A binder for the anti-proliferative protein domain-containing protein of Caenorhabditis faces a site of mixed chemistry. Strands and loops present nonpolar side chains among acidic and basic ones, with a helix alongside. Covering nonpolar surface is generally favorable, but a charged group stripped of water needs a new partner.

The target sequence is: MFLEVQETVRFLASFMYGRIPRSRVKAFCAHLSSLLSEAIDEKQTVERFDLIVFADGKSDEAIVQAARRAYVHLTELQECMNNGLIMEITDGRVRALTPFSAQIVFPKTANPMEFEKLRIH

The starting design is a 121-residue nanobody: QVQLVESGGGLVQAGGSLRLSCAASGYTDGIKSMGWFRQAPGKEREGVAAMYFRVNVALYADSVKGRFTISRDKGKNTVYLQMDSLKPEDTATYYCAAEYINEDGEEVRQWGQGTQVTVSS

Structure prediction before any mutation:
Amino acid sequence: MFLEVQETVRFLASFMYGRIPRSRVKAFCAHLSSLLSEAIDEKQTVERFDLIVFADGKSDEAIVQAARRAYVHLTELQECMNNGLIMEITDGRVRALTPFSAQIVFPKTANPMEFEKLRIH
Amino acid sequence: QVQLVESGGGLVQAGGSLRLSCAASGYTDGIKSMGWFRQAPGKEREGVAAMYFRVNVALYADSVKGRFTISRDKGKNTVYLQMDSLKPEDTATYYCAAEYINEDGEEVRQWGQGTQVTVSS
Repeated sequence: MFLEVQETVRFLASFMYGRIPRSRVKAFCAHLSSLLSEAIDEKQTVERFDLIVFADGKSDEAIVQAARRAYVHLTELQECMNNGLIMEITDGRVRALTPFSAQIVFPKTANPMEFEKLRIH
Repeated sequence: QVQLVESGGGLVQAGGSLRLSCAASGYTDGIKSMGWFRQAPGKEREGVAAMYFRVNVALYADSVKGRFTISRDKGKNTVYLQMDSLKPEDTATYYCAAEYINEDGEEVRQWGQGTQVTVSS
């Protein structure tokens, strides 16, 4: 899931530019890429990896450690992420979750109008 | 099949509070998330808040962050939406929604019948 990790990290970084010095954002990205790759690899054959980013008072250790290693204050990072995020990382797809919907992050050329199946009883 | 029953809607003054509840019944074993959408007349239905059961994490729409809180009864398939500091623009029909794995192993979304919330000036 190399591309999926890269696209996840790039998407998160997009909230940081303009608020956190560029050199620290780049360091955060490098550390997070490595930490995510290790976490996904340790789980092996994972169909879905959910990355919690300051959502509901929770954050994955990979986020916290990447910030620490890049000298990014956690409170500043949290402010960049506004309401928090859950990143759904699967083989061939990355989504940023919203209430009962998702923003497609990868593949970039995918039609953004694709939605989950709805069933009404 | 899952059935959803909402309650708690009504008429309230701006600045007031309401608490919605949604209970799931039937074949509930595969429920992955529960929460609310809302729809005002002439507008599209929008996601308001969702609780993701696998990670026990809530997500909120930007328009309700800090004012609405979703919670879940431990060990039950019931969620609550506490709505504080209500504004006239919160006026809408609120629909409970659940995403679940049905008996055929398919991922589907089920809707409740809706409950009206009206916020007066």

Numbering runs sequentially along each chain, without an antibody scheme. All structures and outcomes here come from computer prediction, and none has been checked by experiment.

At the outset, the binder's CDR2 loop lies across target Ile52, Ile86, Leu97 and Pro99, while CDR3 reaches target Phe100 and Leu118. Substitutions are always in the binder. Each mutant is built on, and compared with, the best design so far, called the working design.

## Mutant 1: positions 52 and 59

Tyr52Asp/Leu59Met scores far below the starting design. Both original CDR2 residues cover target Ile86 and Leu97, and Tyr52 also hydrogen-bonds to the target backbone. Aspartate would bring charge to this nonpolar patch, a plausible cost, but the mutant has no reliable pose to inspect.

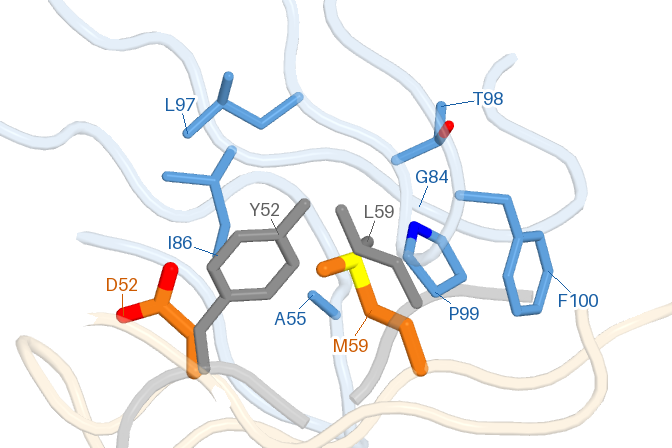
Tyr52Asp/Leu59Met near target Ile86, Leu97 and Pro99, with old side chains gray, new ones orange and target residues blue. Here and below, any dashes link polar atoms that lie close in one sampled model; a bond that most other predictions lack is treated as absent in the text.

## Mutant 2: position 58

Ala58Gly is predicted to be beneficial and becomes the working design. This CDR2 residue keeps its backbone hydrogen bond to target Asp56 but stops packing against it, and binder Trp111 leaves target Ile120. Lost contacts do not explain a gain; perhaps glycine lets the backbone settle more comfortably.

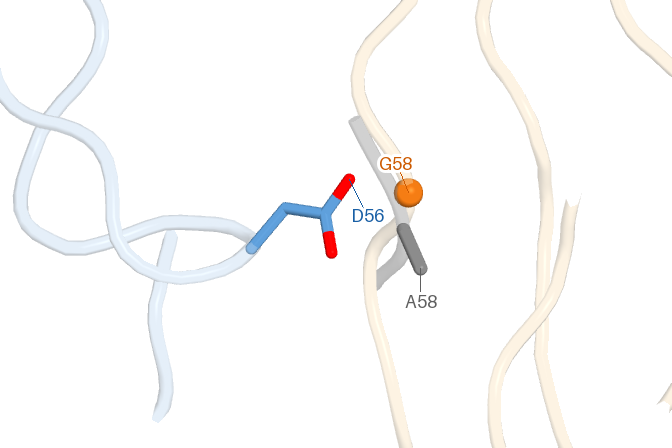
Ala58Gly beside target Asp56.

## Mutant 3: positions 50 and 109

Ala50Ser/Arg109His is predicted to be neutral and is not kept. In CDR2, serine gives up alanine's packing on target Phe100. In CDR3, histidine retains target Leu118 and adds Phe115, but loses a hydrogen bond to the Arg119 backbone. New salt bridges elsewhere may offset the losses.

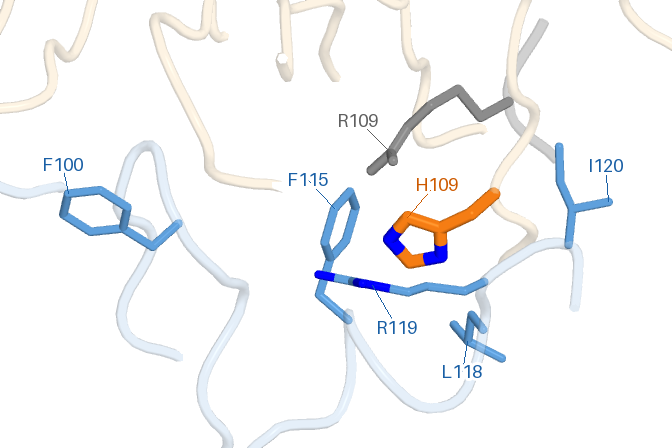
Arg109His among target Phe115, Leu118 and Arg119.

## Mutant 4: positions 58 and 59

Gly58Asp/Leu59Pro is expected to hurt badly, and no dependable pose emerges. Aspartate would place a negative charge near target Asp56. Proline constrains the backbone and removes the leucine that covers target Leu85, Ile86, Thr98 and Pro99. Either could be responsible.

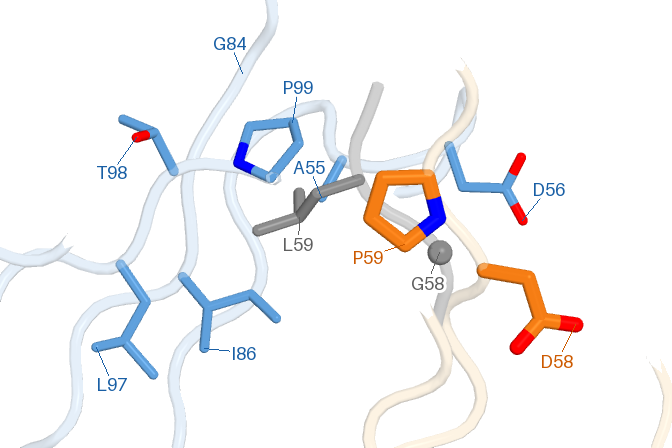
Gly58Asp/Leu59Pro near target Asp56, Ile86 and Pro99.

## Mutant 5: positions 57 to 59

Val57Trp/Gly58Gln/Leu59Lys falls far below the working design. Binder Val57 fits against target Ile52, Ala55 and Ile86, where tryptophan may be too large, and lysine would put charge on the nonpolar surface under Leu59. With the pose uncertain, both explanations remain conjecture.

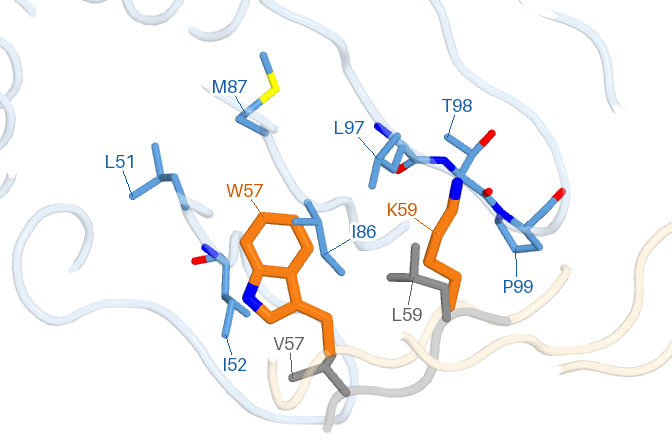
Val57Trp/Leu59Lys laid onto the earlier design's pose, near target Ile52, Ile86 and Leu97.

## Mutant 6: positions 35, 52 and 59

Gly35Tyr/Tyr52Gly/Leu59Tyr is predicted to be strongly deleterious, again without a trustworthy pose. It adds a ring in CDR1 where glycine only grazes target Phe100, removes the ring covering target Ile86 and Leu97, and enlarges binder residue 59. Crowding and a cavity are both possible.

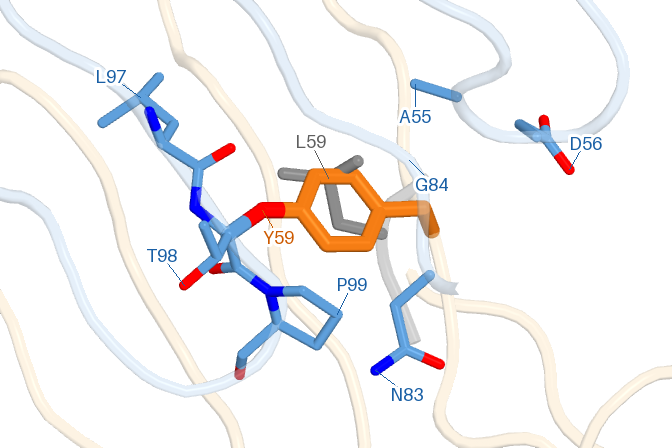
Leu59Tyr near target Leu97, Thr98 and Pro99.

## Mutant 7: positions 32, 52 and 55

Lys32Asn/Tyr52His/Val55Thr scores above the working design and replaces it. In CDR1, lysine sat near the like charge of target Arg48; asparagine hydrogen-bonds to both Arg48 and Glu88. Binder His52 keeps target Ile86, trading contacts with Leu97 and Thr98 for packing on Asp50 and a hydrogen bond to Glu88. Binder Thr55 adds target Ile52 to its Asp50 contact.

The pose shifts, and binder Glu99 and Glu107 form salt bridges with target Arg95 and Arg93, respectively. Better polar pairing probably contributes, though no single substitution can be credited.

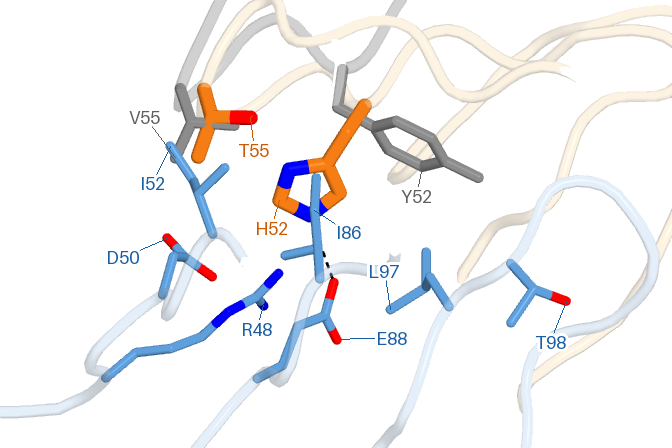
Tyr52His/Val55Thr near target Asp50, Ile52, Ile86 and Glu88.

## Mutant 8: position 54

Arg54Tyr is expected to hurt. The CDR2 arginine forms a salt bridge with target Asp50, despite lying close to target Arg48. Tyrosine retains only the packing on Arg48. The ion pair appears to be worth more than relief from the neighboring positive charge.

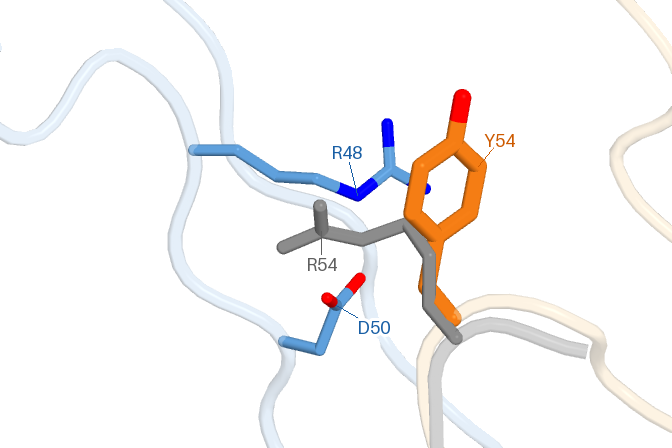
Arg54Tyr beside target Arg48 and Asp50.

## Mutant 9: positions 59 and 107

Leu59Met/Glu107Asp scores below the working design. Methionine keeps target Thr98 and Pro99 but loses Leu85, Ile86 and Leu97. In CDR3, aspartate preserves glutamate's salt bridges to target Arg93 and Arg95. The loss of branched leucine's packing is the likelier cause, although hydrogen bonds elsewhere also change.

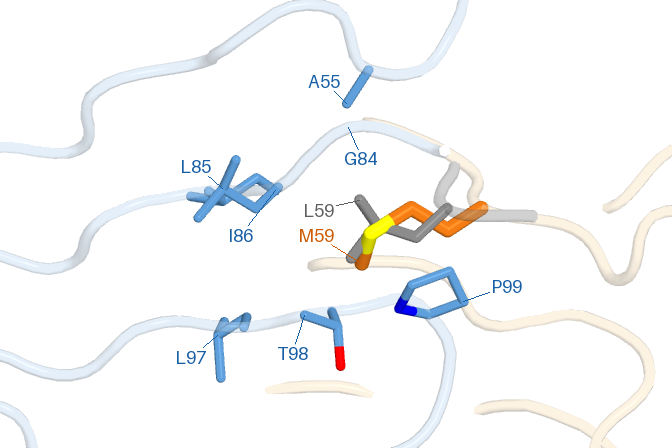
Leu59Met near target Leu85, Ile86, Leu97 and Pro99.

## Mutant 10: positions 58 and 107

Gly58Trp/Glu107Trp is predicted to be highly deleterious. Binder Trp58 packs against target Asp56 without glycine's backbone hydrogen bond, and neighboring Leu59 loses target Ile86. Binder Trp107 rests on target Arg95, but both salt bridges disappear. Added bulk seems a poor exchange for these polar interactions.

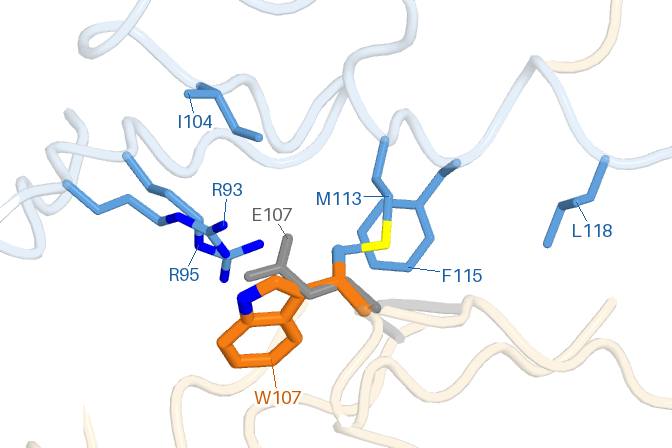
Glu107Trp near target Arg93, Arg95 and Leu118.

## Mutant 11: positions 32, 55 and 110

Asn32Gln/Thr55Phe/Gln110Lys scores well below the working design, a large drop. The longer amide at 32 loses the hydrogen bonds to target Arg48 and Glu88, while Phe55 exchanges target Ile52 for Ile86. The pose moves, separating binder His52 from target Glu88 and binder Val57 from both isoleucines; the large ring may displace its neighbors. Binder residue 110, in CDR3, has no stable contact before or after.

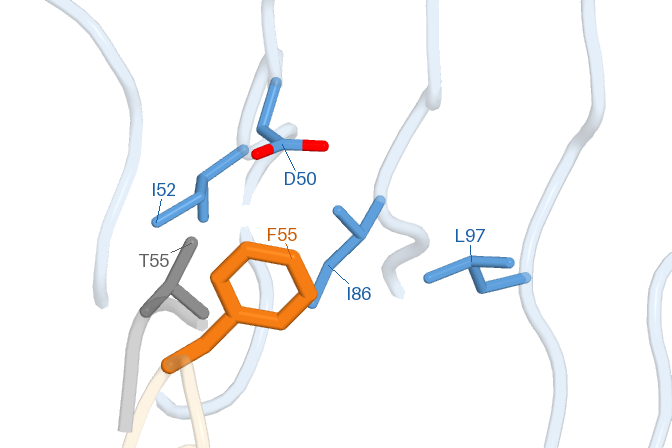
Thr55Phe near target Asp50, Ile52 and Ile86.

## Mutant 12: positions 52, 57 and 109

His52Tyr/Val57Arg/Arg109Phe is expected to hurt severely and yields no reliable pose. Tyrosine was accommodated in earlier designs, though it now replaces a hydrogen-bond partner of target Glu88, and binder Arg109 was barely engaged. Suspicion falls mainly on putting a long, charged arginine against target Ile52 and Ile86.

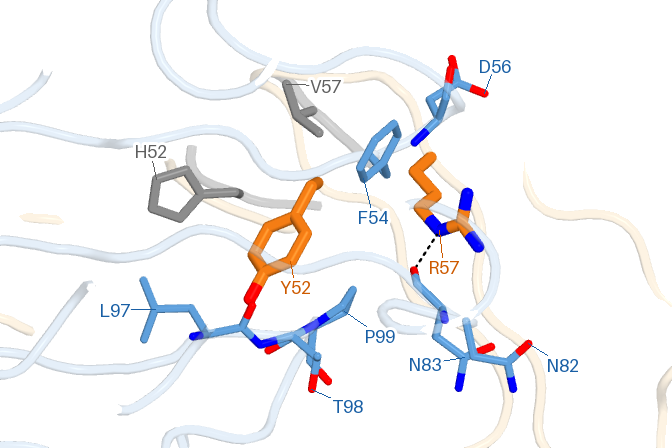
His52Tyr/Val57Arg near target Asp56, Leu97 and Pro99.

## Mutant 13: position 109

Arg109Asn scores level with the working design and is set aside. Arginine only brushes target residues 100 to 102, whereas asparagine packs on target Leu118. The positive charge appears dispensable here.

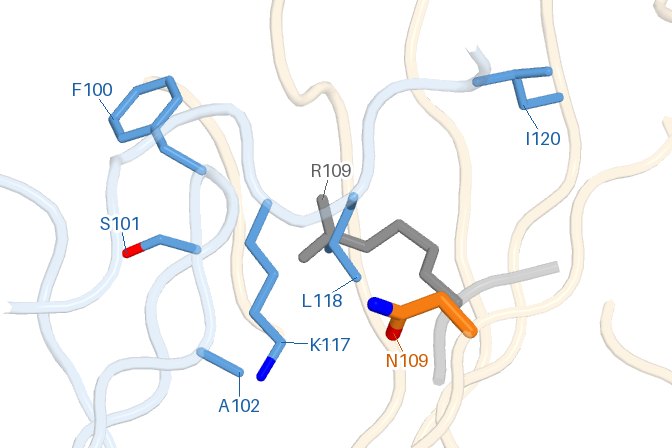
Arg109Asn near target Phe100, Ala102 and Leu118.

## Mutant 14: positions 33 and 109

Ser33Ile/Arg109Ile is predicted to be beneficial, and both substitutions carry forward. In CDR1, serine had no persistent contact; isoleucine reaches target Leu97, which binder His52 now touches too. Binder Ile109 packs on target Phe115 and Leu118. Both changes match nonpolar side chains to nonpolar surface, but their contributions cannot be separated.

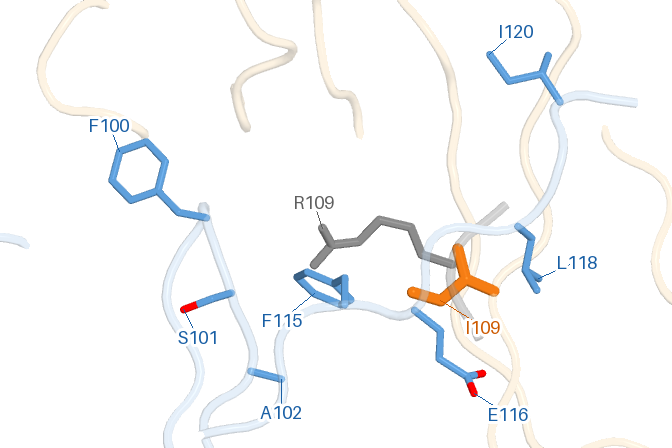
Arg109Ile near target Phe115, Leu118 and Ile120.

## Mutant 15: positions 32, 57 and 99

Asn32Gln/Val57Trp/Glu99Gln scores far below the working design, and its pose is unresolved. Binder Asn32 now only skims target Arg48, so the other changes look more suspect. Tryptophan again may overfill the space beside target Ile52 and Ile86, while glutamine in CDR3 cannot sustain the salt bridge to target Arg95.

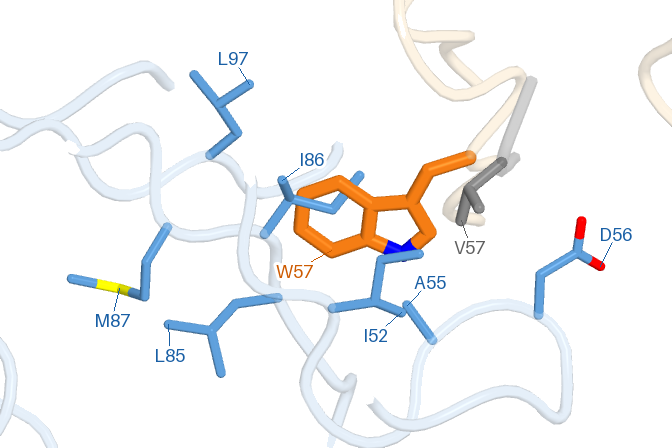
Val57Trp laid onto the earlier design's pose, near target Ile52, Ala55 and Ile86.

## Mutant 16: positions 56, 101 and 103

Asn56His/Ile101Thr/Glu103Gly is expected to help and becomes the working design. In CDR2, residue 56 only grazes the target before and after, and the two CDR3 positions make no lasting contact. Elsewhere, binder Phe37 gains target Phe100, while binder His52 loses target Asp50 and binder Glu107 loses its bridge to target Arg95. These contacts offer no clear explanation for the gain.

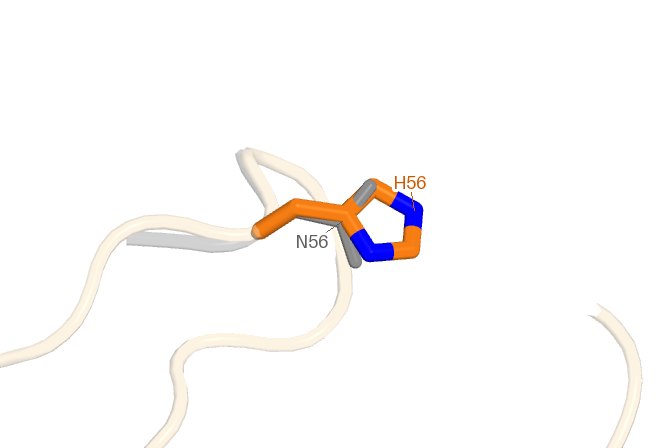
Asn56His, with no target residue close enough to be drawn.

## Mutant 17: positions 57 to 59

Val57Ala/Gly58Ser/Leu59Phe is predicted to be deleterious. Alanine loses valine's grip on target Ile52, Ala55 and Ile86, while serine preserves the backbone bond to target Asp56. Phenylalanine holds target Ile86 and Pro99 and adds Ala55, but abandons Leu85, Leu97 and Thr98 as the pose shifts. Staying nonpolar seems insufficient when the shapes change.

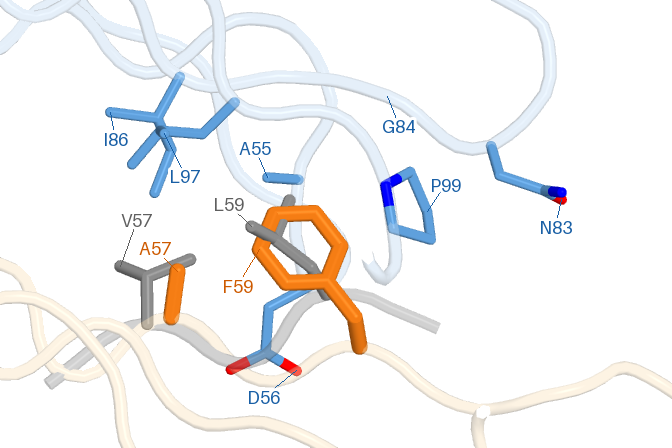
Val57Ala/Leu59Phe near target Ala55, Ile86 and Pro99.

## Mutant 18: position 99

Glu99Tyr scores below the working design. It exchanges a salt bridge with target Arg95 for packing on target Ala102. Binder Glu107 picks up Arg95, apparently without making good the loss, and binder Lys65 loses a hydrogen bond to the target Asn83 backbone.

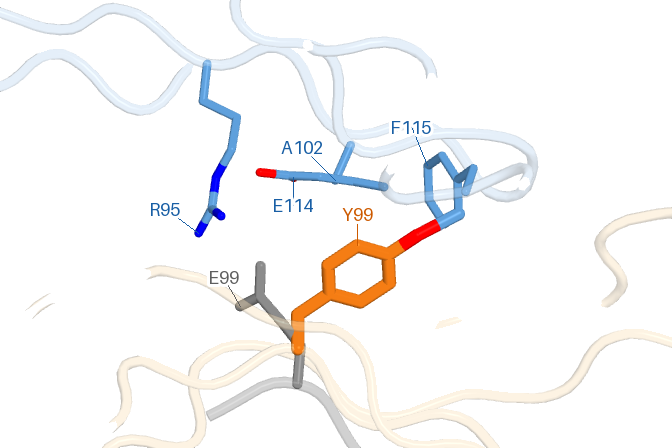
Glu99Tyr near target Arg95 and Ala102.

## The final design

The best design overall is mutant 16, which scores far above the start and has a confidently predicted interface. It carries Lys32Asn/Ser33Ile/Tyr52His/Val55Thr/Asn56His/Ala58Gly/Ile101Thr/Glu103Gly/Arg109Ile.

Its sequence is: QVQLVESGGGLVQAGGSLRLSCAASGYTDGINIMGWFRQAPGKEREGVAAMHFRTHVGLYADSVKGRFTISRDKGKNTVYLQMDSLKPEDTATYYCAAEYTNGDGEEVIQWGQGTQVTVSS

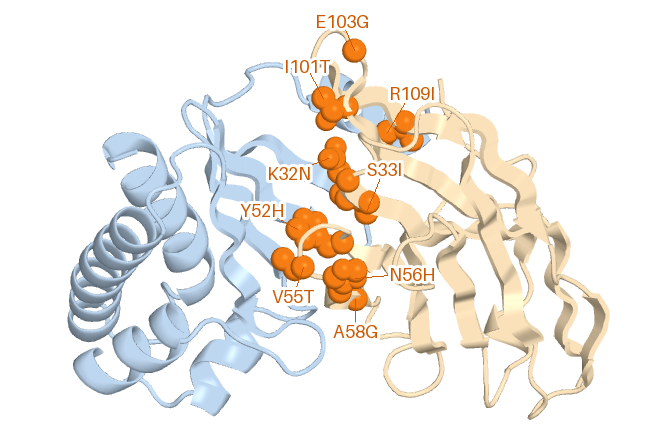
The whole final complex, with the target pale blue, the binder pale orange and side chains that differ from the start as orange spheres.

## What the target wants

The predictions favor a closely fitted nonpolar center. Binder Val57 covers target Ile52, Ala55 and Ile86, while Leu59 spans target Leu85, Ile86 and Leu97 through Pro99. Every mutant altering either scores lower, though always with other substitutions present. Between them, glycine is preferred to alanine and keeps the backbone bond to target Asp56. Further packing comes from binder Ile33 on target Leu97, Phe37 and Ala61 on target Phe100, and Trp111 on target Ile120. Binder position 109 is more tolerant, ending as isoleucine against target Leu118.

Around this center, the predictions favor polar partners: binder Arg54 for target Asp50, binder Glu99 for target Arg95, binder Glu107 for target Arg93, and binder His52 for target Glu88. Single substitutions support the first two. The favored designs also have a small residue at binder position 55 and an uncharged one at 32, near target Arg48.

The predictions argue against charge or large rings at binder positions 57 to 59, and against trading a salt bridge for aromatic packing.